# Mutational Analysis of a Minibinder against a Thioredoxin Domain-Containing Protein

A single exposed tyrosine dominates this site: the binder's first helix, the loop after it and the second helix all reach it. It belongs to a thioredoxin domain-containing protein from *Halothiobacillus*, and the binder is a 63-residue minibinder. All complexes here are modelled, and binding is judged from those models and how their interfaces rate, not from measurement.

Target sequence: MNRFFSYANRQLSGVLMLAWLSFTPAFASPAPEPQPSGVAMIGNVAFVDHLLNLPADFAVMREQHIPMMIFFHASYCGYCNQVDDRFLIPMRKDPEFQNRLLIRRVKIDADTKYIGLDGKTHDYPFLANQLGVRGVPYILFLAPDGSRITSIQGTAFDYYGYYLSKDIDLATDCAKKPAQPKCDGRKDGAGL

Starting design: QYSKEEIERMKKFLEFIEEEAKNGEMTASSAKFQLRLFKYFYKDPNKELVEKFEKLVEKLEKQ

A model of the two together, with the target as the first chain:
Amino acid sequence: MNRFFSYANRQLSGVLMLAWLSFTPAFASPAPEPQPSGVAMIGNVAFVDHLLNLPADFAVMREQHIPMMIFFHASYCGYCNQVDDRFLIPMRKDPEFQNRLLIRRVKIDADTKYIGLDGKTHDYPFLANQLGVRGVPYILFLAPDGSRITSIQGTAFDYYGYYLSKDIDLATDCAKKPAQPKCDGRKDGAGL
Amino acid sequence: QYSKEEIERMKKFLEFIEEEAKNGEMTASSAKFQLRLFKYFYKDPNKELVEKFEKLVEKLEKQ
Repeated sequence: MNRFFSYANRQLSGVLMLAWLSFTPAFASPAPEPQPSGVAMIGNVAFVDHLLNLPADFAVMREQHIPMMIFFHASYCGYCNQVDDRFLIPMRKDPEFQNRLLIRRVKIDADTKYIGLDGKTHDYPFLANQLGVRGVPYILFLAPDGSRITSIQGTAFDYYGYYLSKDIDLATDCAKKPAQPKCDGRKDGAGL
Repeated sequence: QYSKEEIERMKKFLEFIEEEAKNGEMTASSAKFQLRLFKYFYKDPNKELVEKFEKLVEKLEKQ
């Protein structure tokens, strides 16, 4: 690897060149682009996806100051399908939400592998156990530092959208202003 | 077609939302989401209920 760029940018004139060369617009707004099948992006990760690469997702969360919402579900869970169809699909189609959070889906009964924050490969049962998820549907909000903000489980169906929106507002605020007592969800379980 | 029970649940939900807004527990963003959910699930929603929701959203946006 050629280190010439680093040294050239550290001299007096090079400080501006270093800032110019070292900080590509990769952190700028997502480029206007055609997305395959209408996939919305936040930085270089999808707005909604399966949970596959936590280091990449959390890098974007720290840069953009946004939370992650994890929807835990299972193939045997008809109620999960109703929650998804009635609340989560309309939410992720609504432009109001597309730059406020990352949405990640975890099918707890699948063999799906993901890269953890430790850089190691794990599966979804490991993730669910680490985060204390014992039943589905379960929605969990994590801050950019991996800490637990809040979660949704056992909410009456007619009120699900209300509590979802209230918790999105809380998680959004906590991702921008993390040192608030209301942002500490440790009483309800672990973070990452 | 909506059953009488479904209509009653819709009305009770809107009363709950109005009370939460009155108590300062609802943002304009949350109210907009509730309105979108309402329109998304009810293919021919009751216009009176939609108008109540729209007025609530407008009120919260001005605060």

The tyrosine is the target's Tyr162, on a helix that also carries Gly161, Leu164, Ser165 and Asp169, with Tyr159 in the loop before it. Helix 1 of the binder covers this side. Helix 2 runs from there to a second patch, formed by the target's Arg86, Phe87, Pro90 and Met91 and the nearby loop residues Asp94, Glu96, Phe97 and Arg100. Each mutant below is compared with the parent, the best design so far.

## 1. Leu37Arg + Phe41Tyr

Both mutations fall on binder helix 2. In the parent, Leu37 packs against the target's Phe87, Pro90 and Gly161, while Phe41 lies on Arg86 and Phe87. The double mutant is a poorer predicted binder, and the starting design remains the parent. The model settles on no reliable pose, so no new contacts can be read. Placing a charged arginine where leucine met an apolar surface is a likely problem, though the pair cannot be separated.

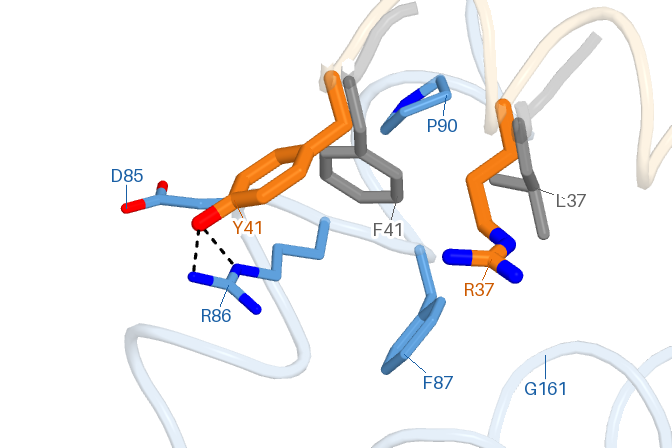
Close-up of Leu37Arg and Phe41Tyr with target residues Asp85, Arg86, Phe87, Pro90 and Gly161; the old side chains are gray, the new ones orange and the target's residues blue. Throughout, dashed lines are the polar contacts of just the one model drawn; the text follows the consensus of the predictions, so the two can differ.

## 2. Phe41Asn

Here Phe41, which packs on the target's Arg86 and Phe87, is mutated alone to asparagine. The modelled interface improves greatly, and Asn41 is carried into the new parent. Its side chain hydrogen-bonds to the backbone of Arg86 and still packs on that residue, although the contact with Phe87 goes, as does a hydrogen bond between binder Ser30 and target Asp169. The gain probably reflects a polar side chain meeting a polar partner that phenylalanine cannot satisfy.

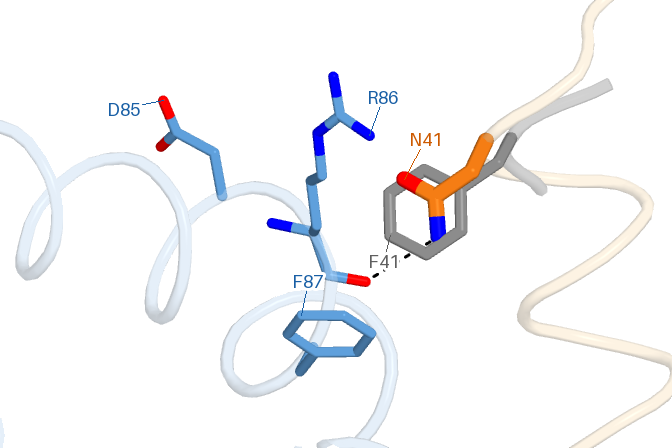
Close-up of Phe41Asn with target residues Asp85, Arg86 and Phe87.

## 3. Gln34His + Tyr40Pro

Gln34, mid-helix 2, hydrogen-bonds to the backbone of the target's Gly161 and Tyr162 and to Ser165, and packs on Tyr162. Tyr40, further along, packs on Pro90. Mutating both is expected to reduce affinity severely, so the parent stands. No trustworthy pose emerges to show what His34 or Pro40 would touch. Proline commonly disrupts helices, which may contribute, but the histidine's share is unknown.

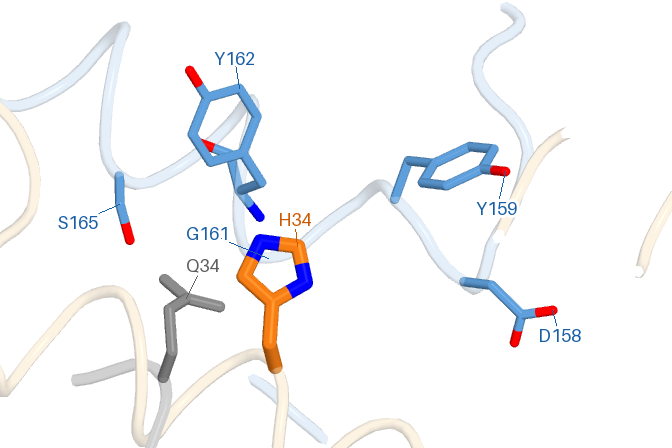
Close-up of Gln34His with target residues Asp158, Tyr159, Gly161, Tyr162 and Ser165.

## 4. Leu37Val + Asn41Glu

This mutant returns to two helix 2 positions. Leu37 packs on the target's Phe87, Pro90 and Gly161; Asn41 hydrogen-bonds to the backbone of Arg86 and packs on it. Predicted affinity is far lower, and neither mutation is kept. Again the binder has no dependable placement. Valine is smaller than leucine and may fill the apolar patch less well, but the effect of Glu41 cannot be told apart from it.

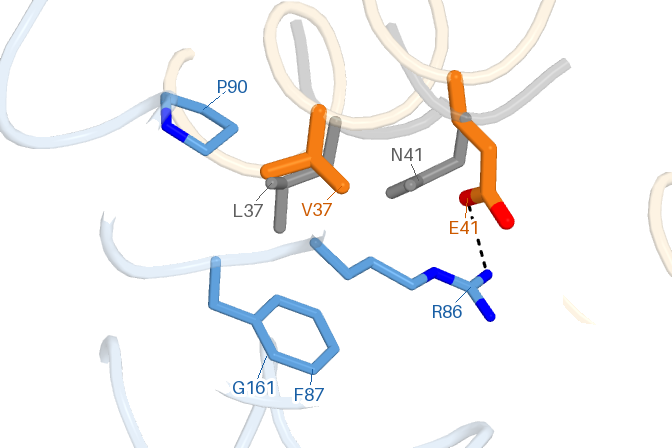
Close-up of Leu37Val and Asn41Glu with target residues Arg86, Phe87, Pro90 and Gly161.

## 5. Arg36Pro

Arg36 sits on helix 2, where its side chain hydrogen-bonds to the backbone of the target's Pro90 and packs on Lys93 and Asp94. Proline replaces it as the only mutation. The mutant comes out far behind in the prediction, and Arg36 stays. The model offers no convincing pose. Since proline fits poorly inside a helix, damage to helix 2 itself is a plausible cause.

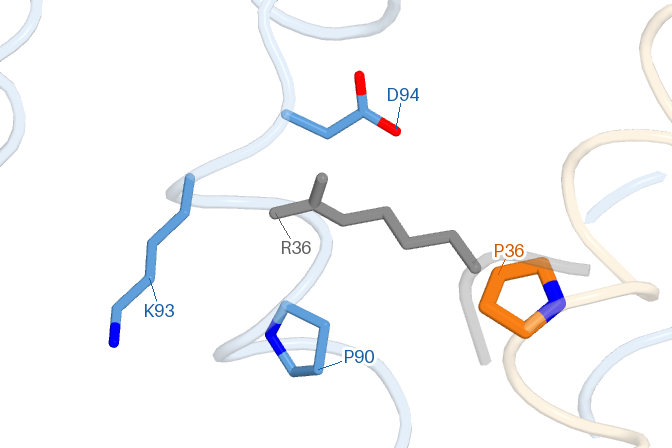
Close-up of Arg36Pro with target residues Pro90, Lys93 and Asp94.

## 6. Arg9Glu

On helix 1, Arg9 forms a salt bridge with the target's Asp158. This single mutation reverses its charge. The modelled interface deteriorates sharply, and the parent is unchanged. Glu9 finds no lasting contact with the target, and two more distant links disappear: binder Glu20 with target Lys166, and binder Ser29 with target Glu96. Repulsion between Glu9 and Asp158, both negative, is the likely reason.

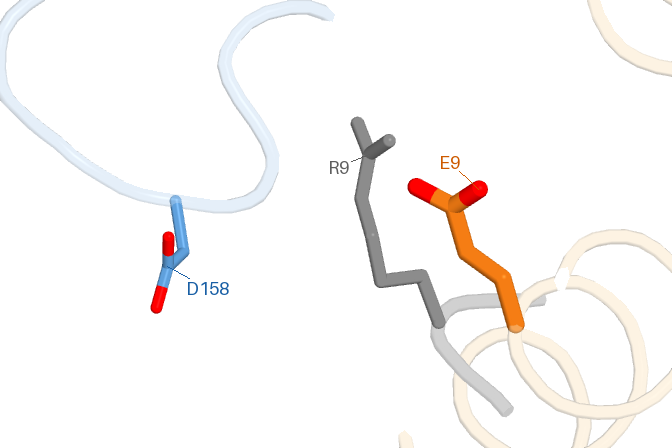
Close-up of Arg9Glu with target residue Asp158.

## 7. Phe16Trp + Arg36His

Phe16, on helix 1, packs on the target's Tyr159 and Tyr162. Arg36, on helix 2, hydrogen-bonds to the backbone of Pro90 and packs on Lys93 and Asp94. With both mutated, the design is a much poorer predicted binder and is set aside. Yet Trp16 still packs on both tyrosines, and His36 keeps the Pro90 hydrogen bond while packing on Pro90 and Asp94. Binder Lys32 does lose its salt bridge with target Glu96, but the contacts do not account for so large a drop.

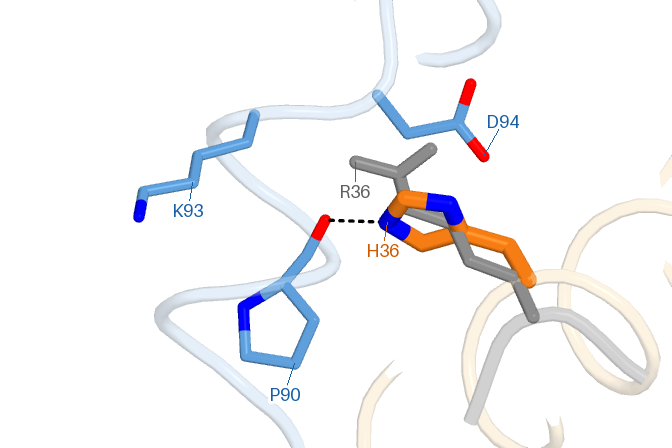
Close-up of Arg36His with target residues Pro90, Lys93 and Asp94.

## 8. Phe13Val + Tyr40Gln

Phe13 packs on the target's Tyr159 from helix 1, and Tyr40 packs on Pro90 from helix 2. Their joint replacement is expected to reduce affinity strongly; both original residues remain in the parent. Val13 touches Asp158 and Tyr159, and Gln40 stays against Pro90, but binder Gln34 no longer packs on Tyr162. Valine's smaller, non-aromatic side chain may serve the tyrosine surface less well, though Gln40 could share the blame.

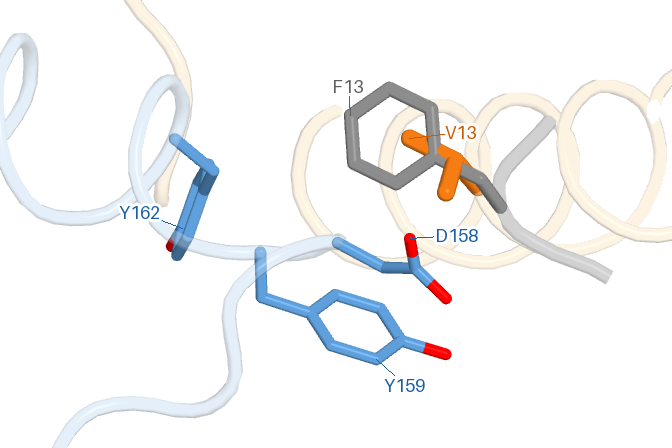
Close-up of Phe13Val with target residues Asp158, Tyr159 and Tyr162.

## 9. Phe13Glu + Glu20Lys + Glu25Asp + Asn41Tyr

Phe13 packs on the target's Tyr159. Glu20, also on helix 1, hydrogen-bonds to and packs on Tyr162 and pairs with Lys166, which Glu25 in the loop also engages. Asn41 holds the backbone of Arg86. The fourfold mutant falls far behind in the prediction, leaving the parent as it was. Glu13 has only slight contact with Arg86 and Tyr159, Lys20 merely packs on Tyr162, the backbone of Asp25 hydrogen-bonds to Tyr162, and Tyr41 packs on Arg86 without the hydrogen bond. Charge in place of an aromatic at position 13 is one probable fault among several possible ones.

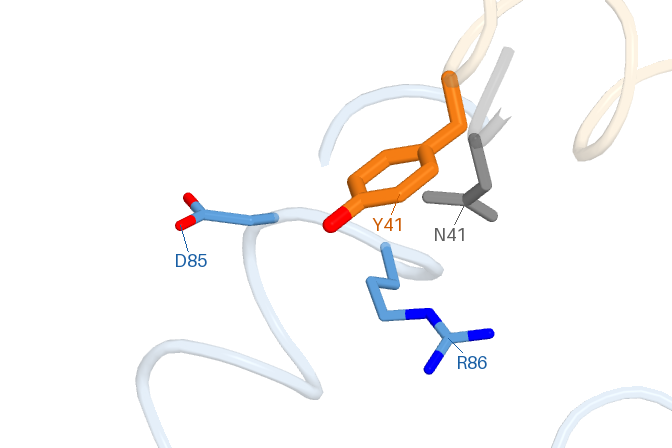
Close-up of Asn41Tyr with target residues Asp85 and Arg86.

## 10. Phe33Trp + Arg36Ile + Tyr40Glu + Asn41Phe

All four mutations lie on helix 2. Phe33 packs on the target's Met91, Phe97, Leu164 and Ser165; Arg36 engages Pro90, Lys93 and Asp94; Tyr40 packs on Pro90; Asn41 hydrogen-bonds to the backbone of Arg86. Predicted affinity drops drastically, and none of the four is retained. The binder's position is too uncertain to yield new contacts. Losing the polar Asn41 may matter, but so many simultaneous changes hide the cause.

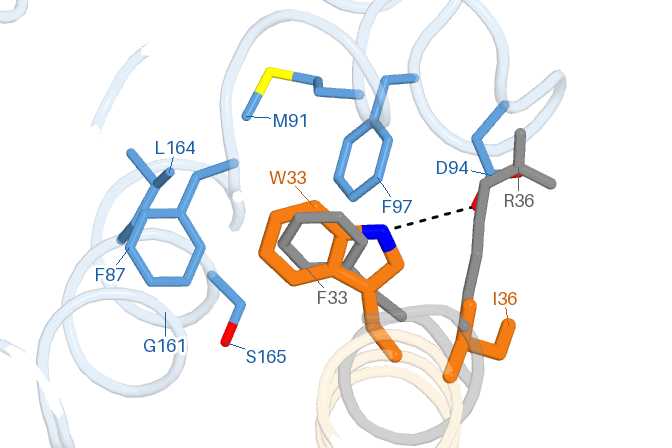
Close-up of Phe33Trp and Arg36Ile with target residues Phe87, Met91, Asp94, Phe97, Gly161, Leu164 and Ser165.

## 11. Phe33Tyr + Gln34Asn

Phe33 packs on the target's Met91, Phe97, Leu164 and Ser165. Its neighbor Gln34 hydrogen-bonds to Ser165 and to the backbone of Gly161 and Tyr162, and packs on Tyr162. The double mutant is a better predicted binder, and Tyr33 and Asn34 enter the parent. Tyr33 keeps most of the packing and adds a hydrogen bond to the backbone of Phe87; Asn34 keeps those to Ser165 and the Tyr162 backbone. Tyrosine's added polar group may explain the gain, although the two mutations are not tested apart.

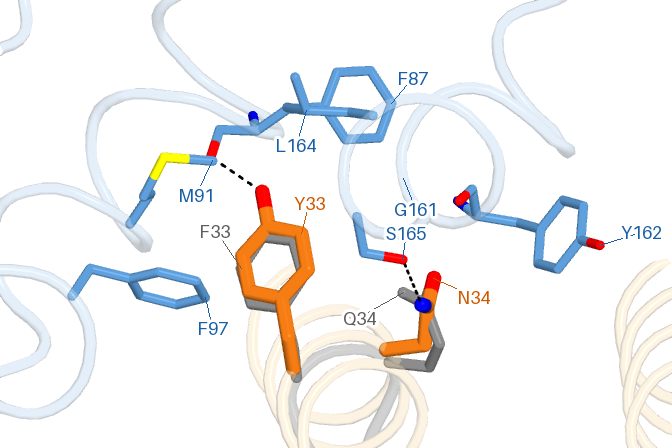
Close-up of Phe33Tyr and Gln34Asn with target residues Phe87, Met91, Phe97, Gly161, Tyr162, Leu164 and Ser165.

## 12. Tyr33Trp + Asn34Gln + Asn41Phe

Three helix 2 residues that hydrogen-bond to the target are replaced: Tyr33 bonds to the backbone of Phe87, Asn34 to Ser165 and the backbone of Tyr162, and Asn41 to the backbone of Arg86. The modelled interface becomes much worse, and the parent keeps all three. Trp33 packs broadly, reaching Phe87 and Leu164 as well, while Gln34 bonds only to the backbone of Gly161 and Phe41 only packs on Arg86. Extra apolar contact seems not to repay the lost hydrogen bonds.

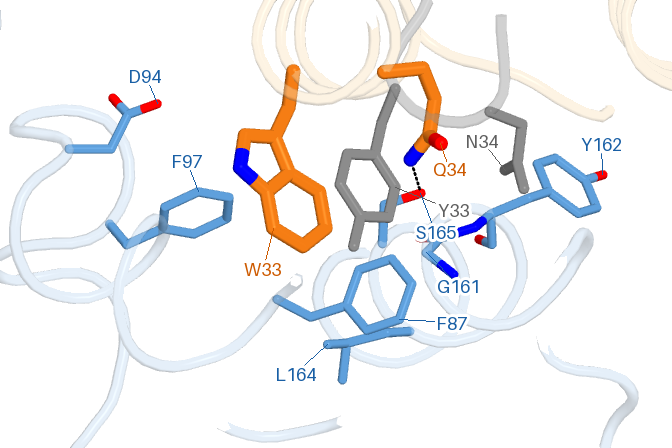
Close-up of Tyr33Trp and Asn34Gln with target residues Phe87, Asp94, Phe97, Gly161, Tyr162, Leu164 and Ser165.

## 13. Glu20Lys + Thr27Ser + Tyr40Val

Glu20 hydrogen-bonds to and packs on the target's Tyr162, Thr27 in the loop does the same with Asp169, and Tyr40 packs on Pro90. The triple mutant comes out ahead in the prediction and becomes the parent. Lys20 still packs on Tyr162, Ser27 still bonds to Asp169 and Val40 still covers Pro90. Binder Phe16 also reaches Tyr163, whereas the salt bridges from Arg9 to Asp158 and from Glu25 to Lys166 vanish. With gains and losses mixed, the contacts do not reveal which mutation helps.

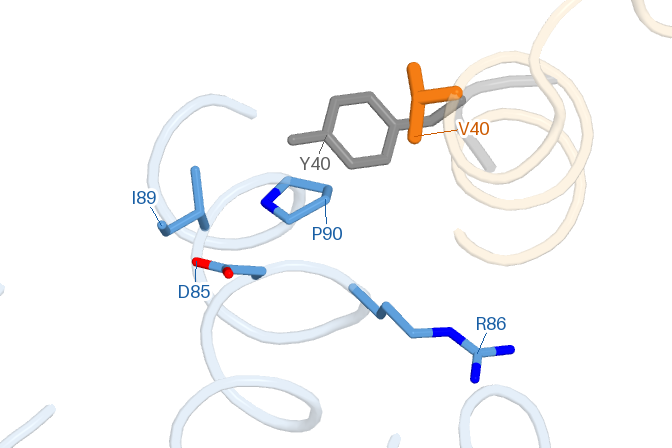
Close-up of Tyr40Val with target residues Asp85, Arg86, Ile89 and Pro90.

## 14. Glu8Ala

Glu8 is on helix 1 and has no steady contact with the target. Mutated to alanine, it leaves predicted affinity essentially unchanged, and the parent keeps Glu8. Ala8 is equally detached from the target, which fits the flat result.

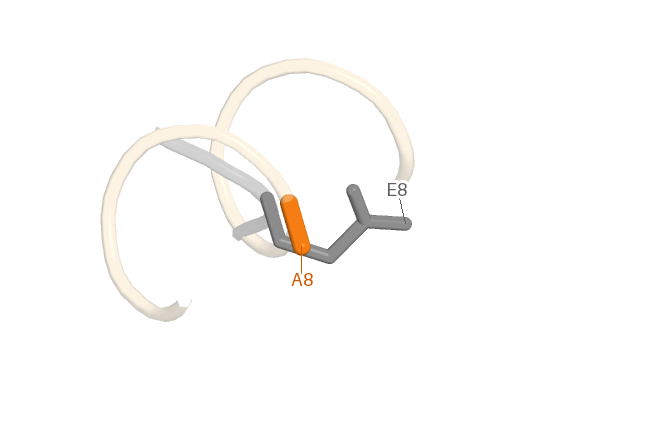
Close-up of Glu8Ala, where no target residue is close enough to be drawn.

## 15. Phe16Tyr + Arg36His

Phe16 packs on the target's Tyr159, Tyr162 and Tyr163; Arg36 packs on Pro90 and Asp94 and forms a salt bridge with Asp94. This pair is expected to reduce affinity greatly, and it is not adopted. Tyr16 hydrogen-bonds to Asp169 and packs on Tyr162 and Lys166, but leaves Tyr159 and Tyr163. His36 retains only Pro90, and binder Val40 and Asn41 lose their packing. Losses this far from position 16 suggest that the binder settles differently.

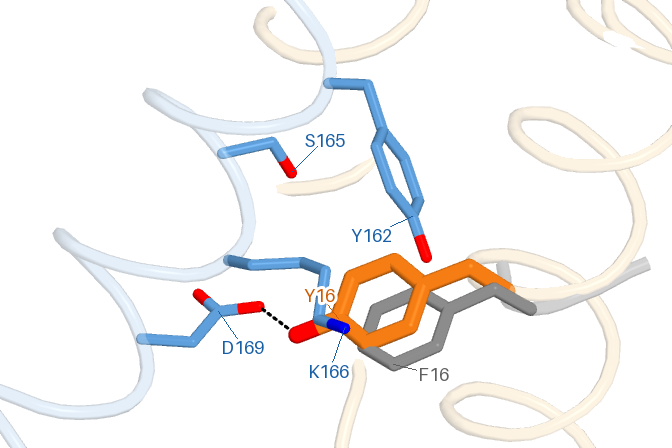
Close-up of Phe16Tyr, with the old binder laid onto the new pose and target residues Tyr162, Ser165, Lys166 and Asp169.

## 16. Tyr2Pro + Ile17His + Ser29Trp + Arg36Leu

Tyr2, near the start of the chain, makes no steady contact. Ile17 packs on the target's Tyr162, Ser29 at the start of helix 2 hydrogen-bonds to Arg100, and Arg36 packs on Pro90 and Asp94 with a salt bridge to the latter. Together the mutations are expected to enhance affinity, and all four join the parent. Trp29 packs on Phe97, Arg100, Ser165 and Ile168, Leu36 on Pro90 and Phe97, and His17 still on Tyr162; Pro2 remains free. More apolar contact around Phe97 is a reasonable explanation, but no single mutation can claim the gain.

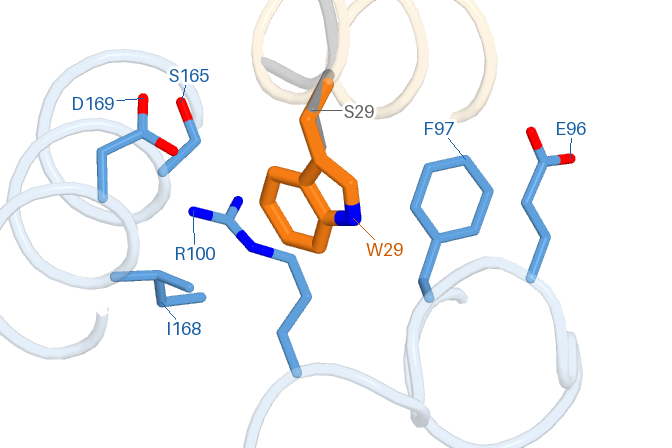
Close-up of Ser29Trp with target residues Glu96, Phe97, Arg100, Ser165, Ile168 and Asp169.

## 17. Met26Leu

Met26, in the loop between the helices, packs on the target's Tyr162. Its mutation to leucine makes next to no difference to the prediction, so the parent retains methionine. Leu26 packs on the same tyrosine, as expected from another apolar side chain of similar size.

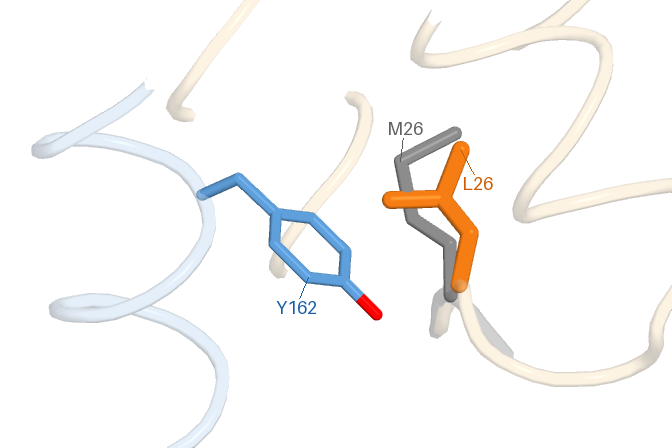
Close-up of Met26Leu with target residue Tyr162.

## The final design and what the target favors

The overall best is the mutant that introduces Tyr2Pro, Ile17His, Ser29Trp and Arg36Leu on top of the earlier accepted mutations. It is a far better predicted binder than the starting design, with a confidently modelled interface.

Final design: QPSKEEIERMKKFLEFHEEKAKNGEMSAWSAKYNLLLFKVNYKDPNKELVEKFEKLVEKLEKQ

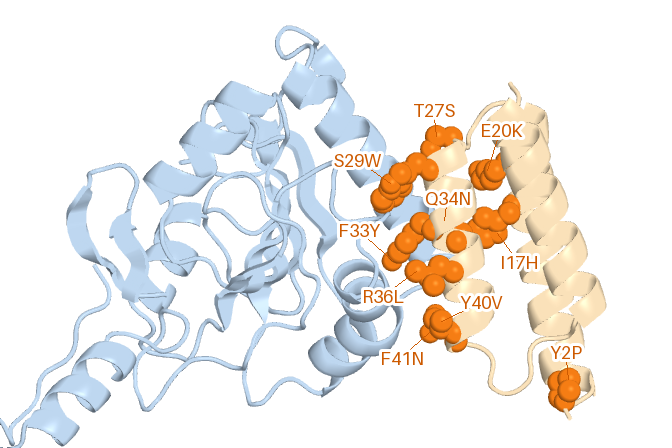
The whole final complex, with the target in pale blue, the binder in pale orange and the side chains that differ from the start as orange spheres.

The predictions favor an aromatic face on helix 1 toward the target's Tyr159 and Tyr162. Phenylalanine serves at binder positions 13 and 16; every substitute there fares worse, though always alongside other mutations. Position 26 accepts either methionine or leucine against Tyr162. At position 9, glutamate is clearly unfavorable opposite Asp158, yet the original arginine's salt bridge is absent from the final model, so avoiding negative charge seems to matter more than keeping that pair.

Helix 2 needs a blend of apolar packing and well-placed polar groups. Leucine at 37 covers Phe87 and Pro90, and neither arginine nor valine does well there in combination. Valine at 40 suits Pro90, while Trp29 and Leu36 gather around Phe97, all three having arrived within groups. Among them, Tyr33 and Asn34 supply hydrogen bonds to the target's backbone and Ser165. Asn41 has the firmest support, since it improves the prediction alone by bonding to the backbone of Arg86.

The predictions advise against proline at position 36 and, less certainly, at 40. They also caution against trading hydrogen bonds for bulk: tryptophan at 33 and phenylalanine restored at 41 appear only in mutants that fall far behind.